User: This site poses a mixed chemical problem: an oily strip along a helix and neighbouring strands, with acidic side chains beside it and a basic loop nearby. A binder has to bury grease and answer charge at once. Here are the two chains.
Target, dihydrofolate reductase from a Rhodospirillaceae bacterium: MTKMIQGLNLIIVVAIADNGVIGAKGGLPWKISSDLKRVKELTTGKVLLMGRRTYDSIGFPLPNRKTIVLTSDLKFSVPGVSVYRTFSEALVSACYEAIEMGTNQVIAFGGRSIYANAIPLAQTIYKTEVHCSPIGETYFPEYDDAEWTETERQFFPANDKDESAFSFVQLDRKTER
Starting binder, a 63-residue minibinder: MTLKEVVKKLIKKHLKERYDYIKNNKSIDFSFGYGHEDYSDEEIKKFVKREIKKAKKLWKFLQ

Predicted complex (target, then binder):
């Protein structure tokens, strides 16, 4: 049972290259299978809030998760996906859905605009640091490192299924802001 | 502001806009992505009434 006041958390889930890149045309500029598995573990049973380009790169609503897409395209419609034009309306809907699902977590799942809106409100960032410097067009927004504490870090070398070395990192917002 | 405080403010705005649409025949900006040309007025009113119910339930949860 989630606690009433702590019953809603906004969580950022993101993979970021060492040079700050989070995406390029055609999707991610890396293939890290271990990150896809971790993302599935972090997001199953939760509400995903994402932009249209992020949705298009996935191509379908991920199973066992409630997908909410932010887009100004009035013709966008996918069964089972809720669509909003503003972050504010999407956030209200996401919070309602999280409560109805019995979860306390809304996941900001990308891209840059979703992350920028989420950063001031989020309690946790689950960050995958991908140790490469690819060419890309989309970068993670700037945020004040002093507001965040690194509470977990685990390094993994590159392997047959993961093109680069990477680190799973957890950042938690400091309580005395 | 905390997430809870922000969401409570957004719920108040959300409810006012939808109530004005239902009760006062005022226009509403469909920021939730539904286009008027794809739905009848009756369908839109049903959807707006559902959104009001959801927002009230969320409000009670946050108290």
């Amino acid at each position: 049972m989630t606690k009433m006041i702590q019953g809603l958390n906004l969580i950022i889930v993101v993979a970021i290259a060492d040079n700050g890149v989070i995406g390029a045309k055609g999707g991610l500029p890396w293939k890290i299978s271990s990150d896809l598995k971790r993302v599935k573990e972090l997001t199953t049973g939760k509400v995903l809030l994402m932009g249209r380009r992020t949705y298009d790169s996935i191509g379908f609503p991920l199973p066992n998760r409630k997908t909410i897409v932010l887009t100004s395209d009035l013709k966008f419609s996918v069964p089972g996906v809720s669509v909003y034009r503003t972050f504010s309306e999407a956030l209200v809907s996401a919070c309602y859905e999280a409560i109805e699902m019995g979860t306390n977590q809304v996941i900001a799942f990308g891209g840059r605009s979703i992350y920028a809106n989420a950063i001031p409100l989020a309690q946790t960032i689950y960050k995958t640091e991908v140790h490469c410097s690819p060419i890309g067009e989309t970068y993670f927004p700037e945020y004040d490192d002093a507001e965040w504490t690194e509470t977990e870090r685990q390094f993994f070398p590159a392997n047959d299924k993961d093109e680069s070395a990477f680190s799973f990192v957890q950042l938690d917002r400091k309580t005395e802001r | 502001m905390t997430l809870k405080e922000v969401v409570k403010k957004l719920i108040k705005k959300h409810l006012k806009e939808r109530y004005d649409y239902i009760k006062n025949n005022k226009s509403i900006d469909f920021s939730f992505g539904y286009g008027h040309e794809d739905y009848s007025d009756e369908e839109i009113k049903k959807f707006v009434k559902r959104e009001i119910k959801k927002a009230k339930k969320l409000w009670k949860f946050l108290q």
What holds them together at the start?

Model: Two binder helices and the loop between them. In helix 1, L3, V6, V7 and L10 cover the target's L8, L91, V92 and L121, while R18 forms a salt bridge with the target's E89. In helix 2, L58 and F61 rest on the target's C95 and I99. Both the structures and the verdicts on binding are computed predictions; nothing here is measured.

User: Start near the end of helix 2, where L62 packs against the target's L8. Is L62→I an upgrade over the incumbent?

Model: No, it's a large predicted downgrade, and the starting design stays. The model finds no pose it trusts, so there are no new contacts to read. Both side chains are oily and similar in size, so the contacts alone don't explain so steep a fall.

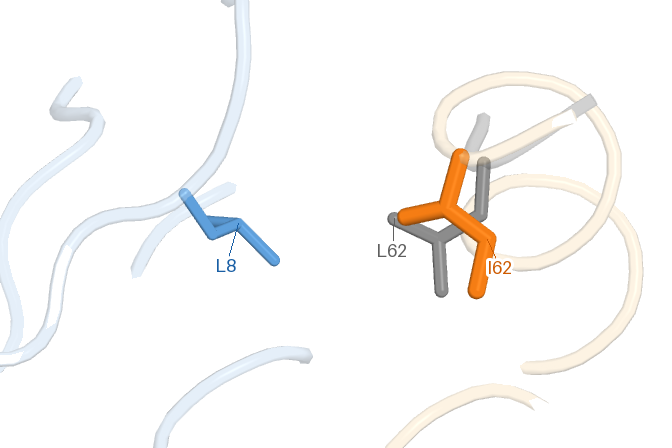
L62→I in close-up, old side chain gray and new one orange, with the target's L8 in blue. In every panel, a dashed line is a polar contact in that particular model; the text follows the consensus of the predictions, so the two can differ.

User: Next, R18→E in helix 1, replacing the partner of the target's E89. Is predicted binding worse or better?

Model: Much worse, by prediction; the incumbent is kept. The model loses its grip on the pose here too. The likely reason is charge: the substitution sets a negative side chain facing the target's E89, where the binder's own E17 is already a like charge close by.

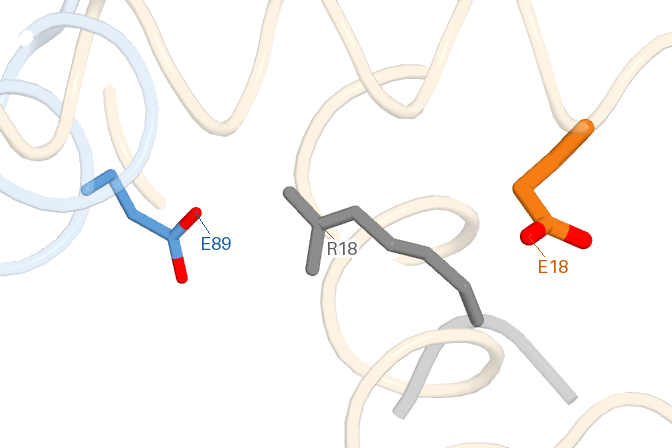
R18→E laid onto the earlier design's pose, with the target's E89.

User: H36→R is in the loop, and H36 has no steady contact with the target. Does the substitution leave predicted affinity intact?

Model: No, affinity is predicted to increase, so R36 is carried forward. Yet the arginine has no steady target contact either. The contacts don't explain the gain.

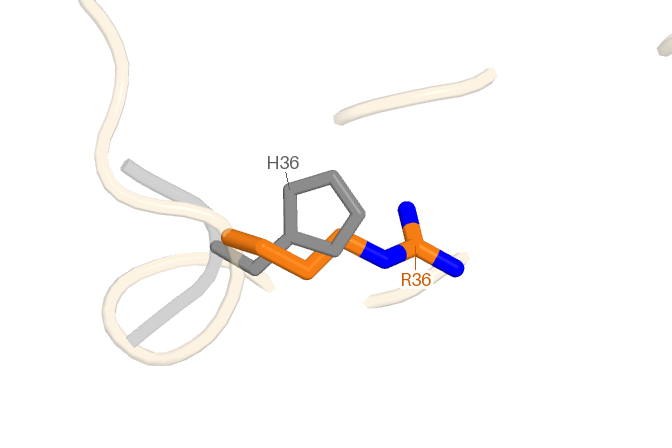
H36→R in the binder's loop, with no target residue close enough to be drawn.

User: S31→N is in the same loop. S31 packs on the target's R85 and shares a backbone-to-backbone hydrogen bond with it. Upgrade or not?

Model: A sideways move, according to the prediction, so S31 stays. N31 spreads its packing over the target's V83, Y84 and R85. Both side chains are small and polar, which may be why little changes.

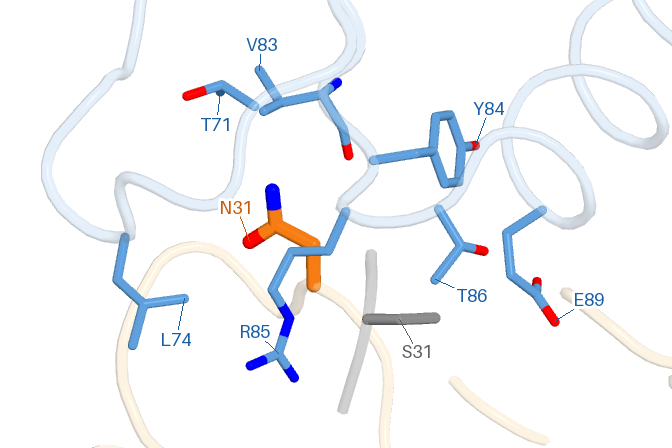
S31→N beside the target's V83, Y84 and R85.

User: K54→G removes a whole side chain from helix 2, one that packs on the target's Y96. Is predicted binding worse or better?

Model: Better, and G54 joins the incumbent. It barely reaches Y96. Elsewhere, the binder's H14 now packs on the target's V92 and E51 hydrogen-bonds to Y84, while F30's backbone bond to R85 and K57's packing on E100 disappear. Perhaps the lysine's contact was worth little, though glycine usually loosens a helix, so the gain is not fully explained.

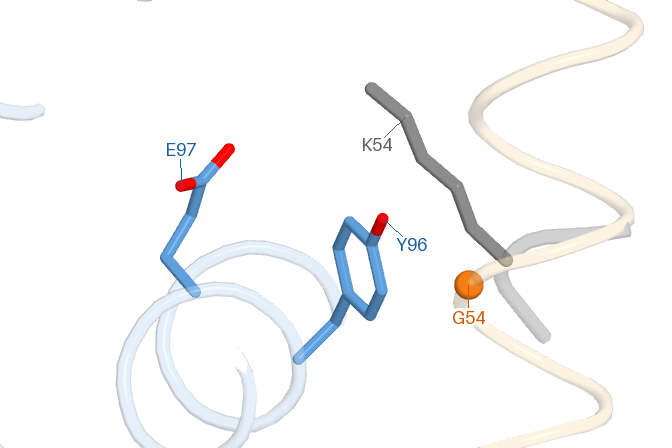
K54→G near the target's Y96 and E97.

User: Now four at once: M1→F/R50→S/E51→D/L62→N. M1 and R50 have no steady target contact, E51 hydrogen-bonds to the target's Y84, and L62 packs on L8. Is predicted affinity intact?

Model: No, it drops sharply in the prediction, and the step is dropped. No reliable pose emerges. One plausible contributor is L62→N, which puts a polar side chain where an oily one met L8, but the four arrive together and the blame can't be divided.

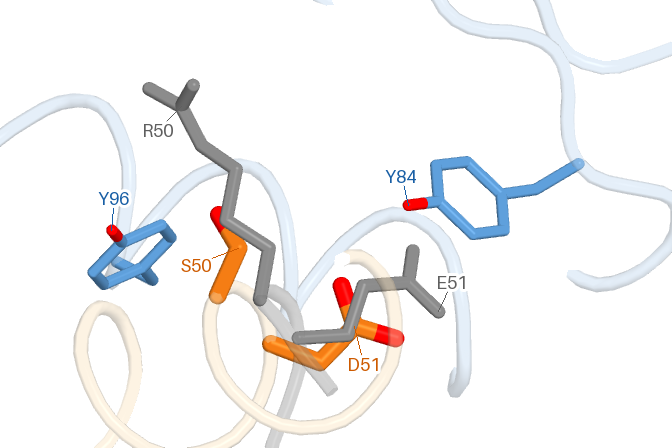
E51→D and R50→S laid onto the earlier design's pose, with the target's Y84 and Y96.

User: Another group: I11→T/F32→L/D38→N/F61→Y. I11 grazes the target's V92, F32 grazes V83, D38 touches nothing steadily, and F61 packs on I99. An upgrade?

Model: Yes, a predicted upgrade, and all four are carried forward. Y61 packs on the target's G7 and I99, N38 packs on S77, T11 still only grazes V92, and L32 has no steady contact. V7 gains C95, while L3 loses L91 and G33 loses its backbone bond to V83. Tyrosine keeps an aromatic ring at position 61, which may help, but no single substitution can claim the gain.

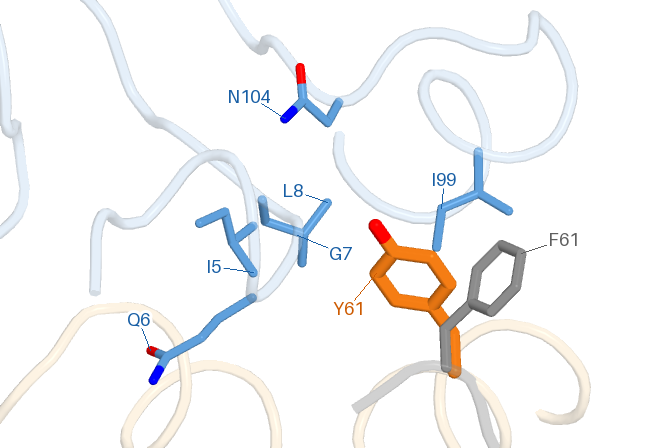
F61→Y with the target's G7, L8 and I99 among the residues drawn.

User: Back to R18, still in its salt bridge with the target's E89. With R18→Y, is predicted binding worse or better?

Model: Far worse, the model says, so R18 stays. The pose shifts and Y18 only brushes E89. H14 also loses its hydrogen bond to E89, although L58 gains packing on V92. Tyrosine has no positive charge to offer the glutamate, which probably matters most.

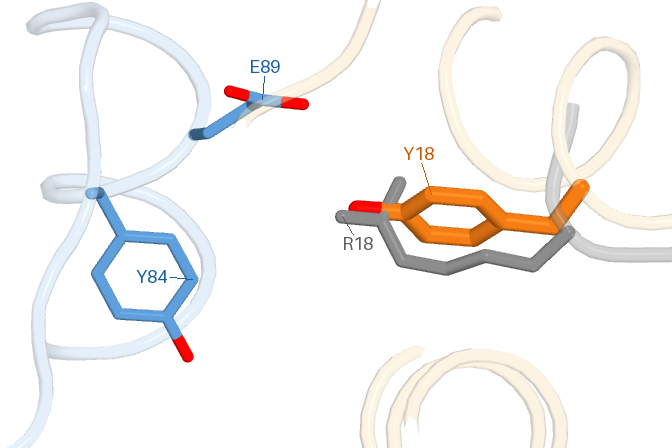
R18→Y with the target's Y84 and E89.

User: E51→L replaces the helix 2 glutamate that hydrogen-bonds to the target's Y84. Does predicted affinity hold?

Model: No, it falls steeply in the prediction, and E51 is kept. L51 barely meets Y84, and L58 loses its packing on Y96. New packing by L3 on L91 and by H14 on E89 doesn't make up for it. The likely cost is the hydrogen bond, which leucine's side chain cannot make.

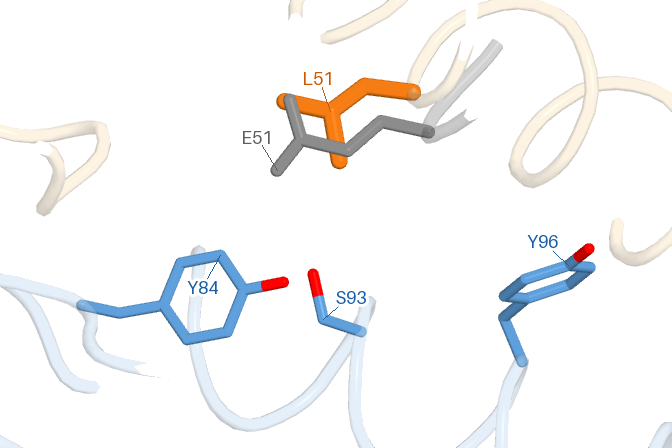
E51→L with the target's Y84, S93 and Y96.

User: Y34→A trims a loop tyrosine that packs on the target's V83. Upgrade, downgrade or neither?

Model: Sideways, by prediction, so Y34 remains. A34 barely reaches V83. The ring's contact there seems to contribute little.

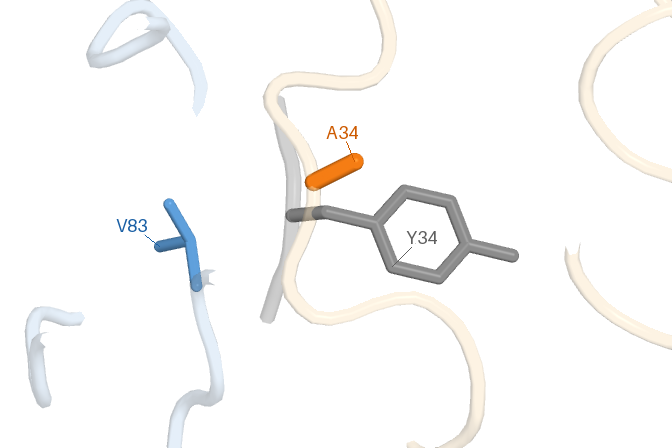
Y34→A beside the target's V83.

User: I22→L lies in helix 1, with no steady target contact. Better or worse?

Model: Neither; predicted binding is about unchanged, and I22 stays. L22 has no steady contact either. Swapping one oily side chain for another of the same size away from the interface would be expected to matter little.

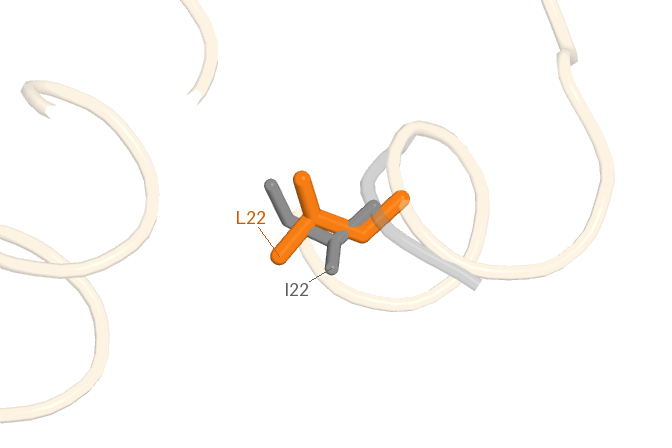
I22→L in helix 1, with no target residue close enough to be drawn.

User: G54→Q returns a long side chain to helix 2, where G54 only grazes the target's Y96. Is predicted affinity intact?

Model: No, it is predicted to drop, so glycine stays. Q54 does pack on Y96, yet the design ranks lower. As with the original lysine, contact with Y96 from this position doesn't seem to pay.

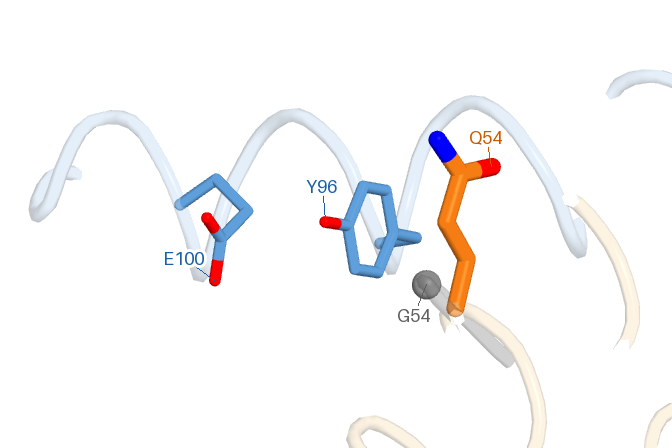
G54→Q with the target's Y96 and E100.

User: F30→K is in the loop, where F30 barely touches the target's E89. Is it an upgrade?

Model: No, a sideways move in the prediction; F30 is retained. K30 has no steady contact, and L10 loses its packing on V92. Lysine could in principle attract E89, but the model shows no such pairing.

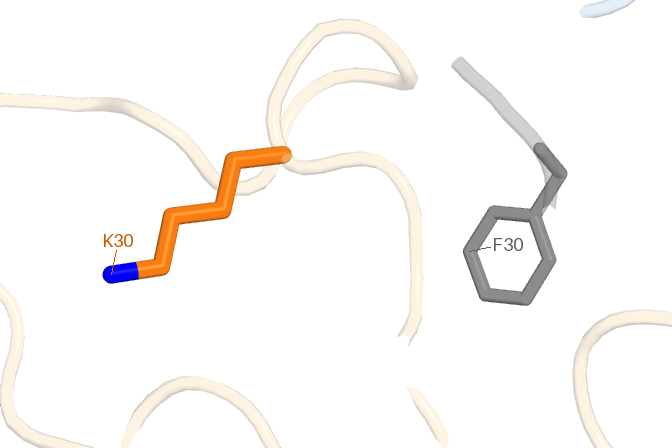
F30→K, the old binder laid onto the new pose, with no target residue close enough to be drawn.

User: L58→K goes to the middle of the helix 2 contact, where L58 packs on the target's C95 and Y96. Worse or better?

Model: Much worse, as predicted binding goes, and L58 stays. The model can't place the complex with confidence. A charged side chain is probably a poor replacement for leucine in this oily contact.

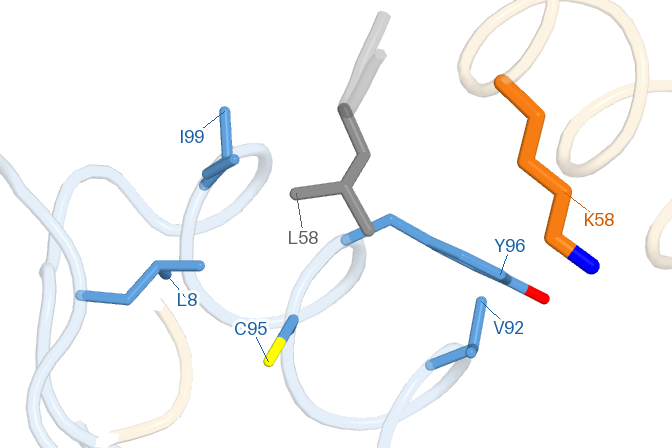
L58→K laid onto the earlier design's pose, with the target's V92, C95, Y96 and I99 among the residues drawn.

User: Four together again: R18→L/R36→L/Y61→S/L62→M. R18 bridges to the target's E89, R36 touches nothing steadily, Y61 packs on G7 and I99, and L62 grazes L8. Does predicted affinity survive?

Model: No, it drops heavily in the prediction, and the incumbent is unchanged. No dependable pose comes back. Losing the positive charge opposite E89 fits the earlier results at position 18, but the shares of the four can't be separated.

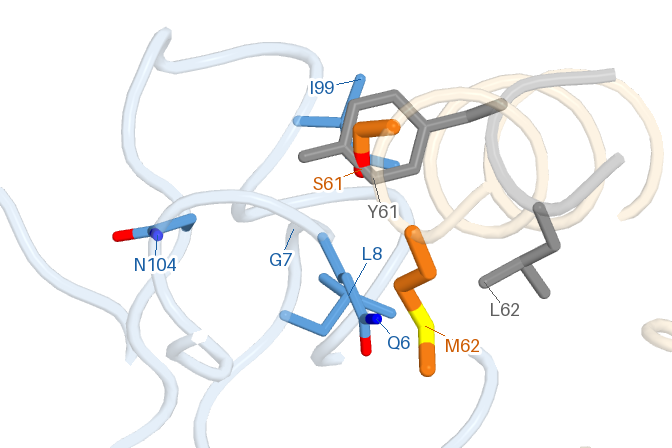
Y61→S and L62→M laid onto the earlier design's pose, with the target's G7, L8 and I99 among the residues drawn.

User: What about S31→Y/G33→I/A55→V/L62→Y? S31 hydrogen-bonds to and packs on the target's R85. G33 grazes V83, Y84 and R85, A55 grazes Y96, and L62 grazes L8. An upgrade?

Model: No, a predicted downgrade, and none is kept. I33 packs on Y84, V55 on Y96 and Y62 on L8, but Y31 merely skims L74 and R85. L3 trades L8 for L91, and E51 gains a hydrogen bond to Y96. Added bulk brings more contact without a better prediction; which substitution does the harm is unresolved.

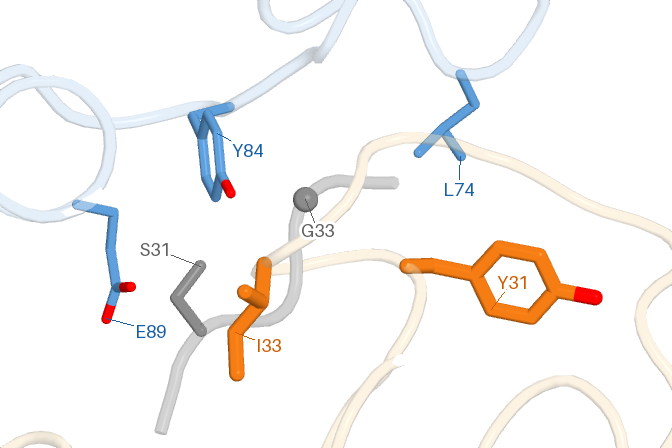
S31→Y and G33→I, the old binder laid onto the new pose, with the target's L74, Y84 and E89.

User: H14→I in helix 1 replaces a histidine that hydrogen-bonds to the target's E89 and packs on V92. Worse or better?

Model: Neither; predicted binding is about the same, so H14 stays. I14 packs on both E89 and V92. Its oily contact may offset the lost hydrogen bond.

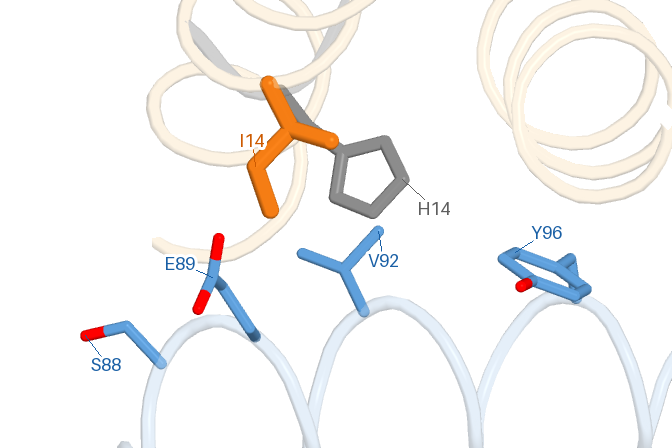
H14→I with the target's S88, E89, V92 and Y96.

User: Another set: L32→E/N38→L/L58→F/Y61→W. L32 has no steady contact, N38 packs on the target's S77, L58 on C95 and Y96, and Y61 on G7 and I99. Is predicted affinity intact?

Model: No, a large predicted drop, and the incumbent holds. The pose can't be trusted. Two larger aromatic side chains in the helix 2 contact may fit poorly, but that is only a guess with four substitutions mixed.

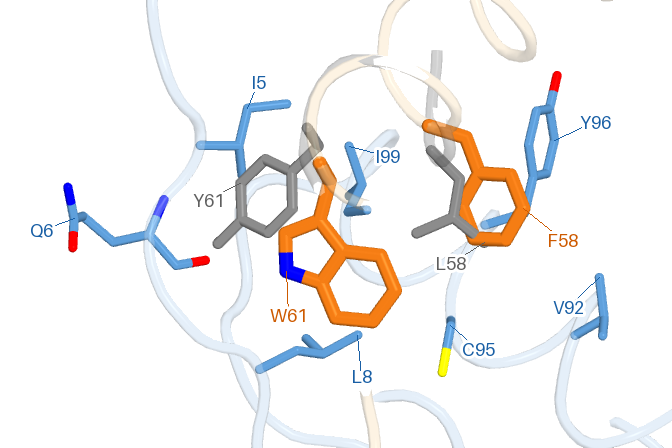
Y61→W and L58→F with the target's L8, C95, Y96 and I99 among the residues drawn.

User: And G33→Q, in the loop, where G33 grazes the target's V83, Y84 and R85?

Model: Is it an upgrade? No, a sideways move by prediction, and G33 stays. Q33 touches the same three residues just as lightly, plus E89. Such light contacts probably add little.

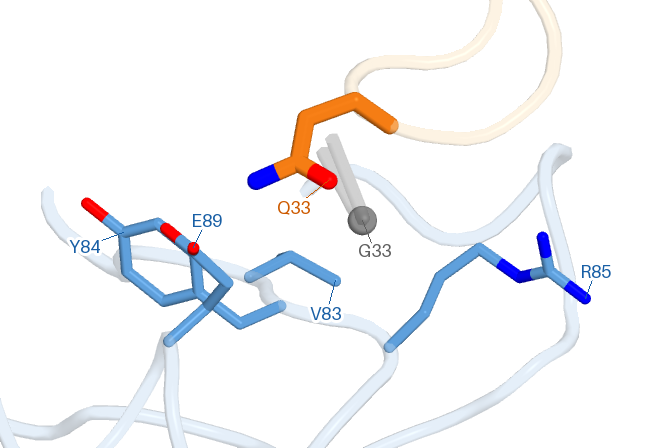
G33→Q with the target's V83, Y84, R85 and E89.

User: Which design stands as the best, and what does this target want?

Model: The best is the incumbent carrying H36→R, K54→G and I11→T/F32→L/D38→N/F61→Y, predicted to bind far better than the start.
Final binder: MTLKEVVKKLTKKHLKERYDYIKNNKSIDFSLGYGRENYSDEEIKKFVKREIKGAKKLWKYLQ

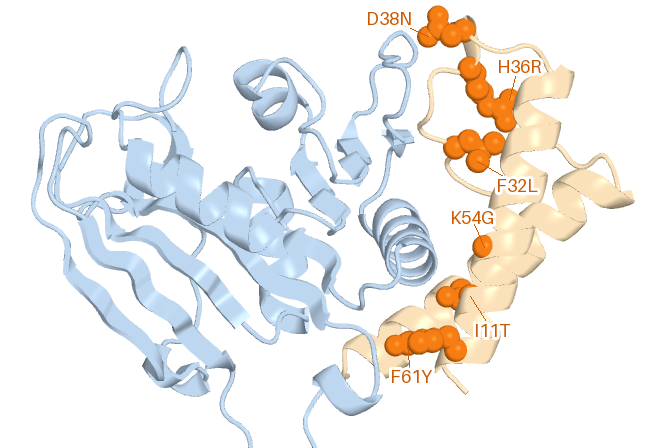
The whole final complex, target pale blue and binder pale orange, with the side chains that differ from the start as orange spheres.

Model: The predictions favor an oily helix 1 face, with L3, V6, V7 and L10 on the target's L8, L91, V92 and L121, though none of those four was varied. They favor a positive charge at position 18 for the target's E89: glutamate and tyrosine both fare far worse there. Position 51 wants a side chain that can hydrogen-bond to Y84, as glutamate does and leucine can't. Position 58 wants an oily side chain against C95 and Y96, and lysine is a poor choice.

At 62, keep leucine; even isoleucine is predicted to cost a lot, for reasons the contacts don't show. At 61, tyrosine sits in the best design, while serine and tryptophan appear only in groups that fail, so that preference is tentative. At 54, glycine outranks lysine and glutamine, so avoid reaching for Y96 from there. Arginine at 36 helps without a visible contact. Positions 14, 22, 30, 33 and 34 each tolerate the single substitution tried, as does 31 with asparagine. The broad caution is that more contact is not automatically better: here, matching charge and keeping the oily core intact count for more in the predictions.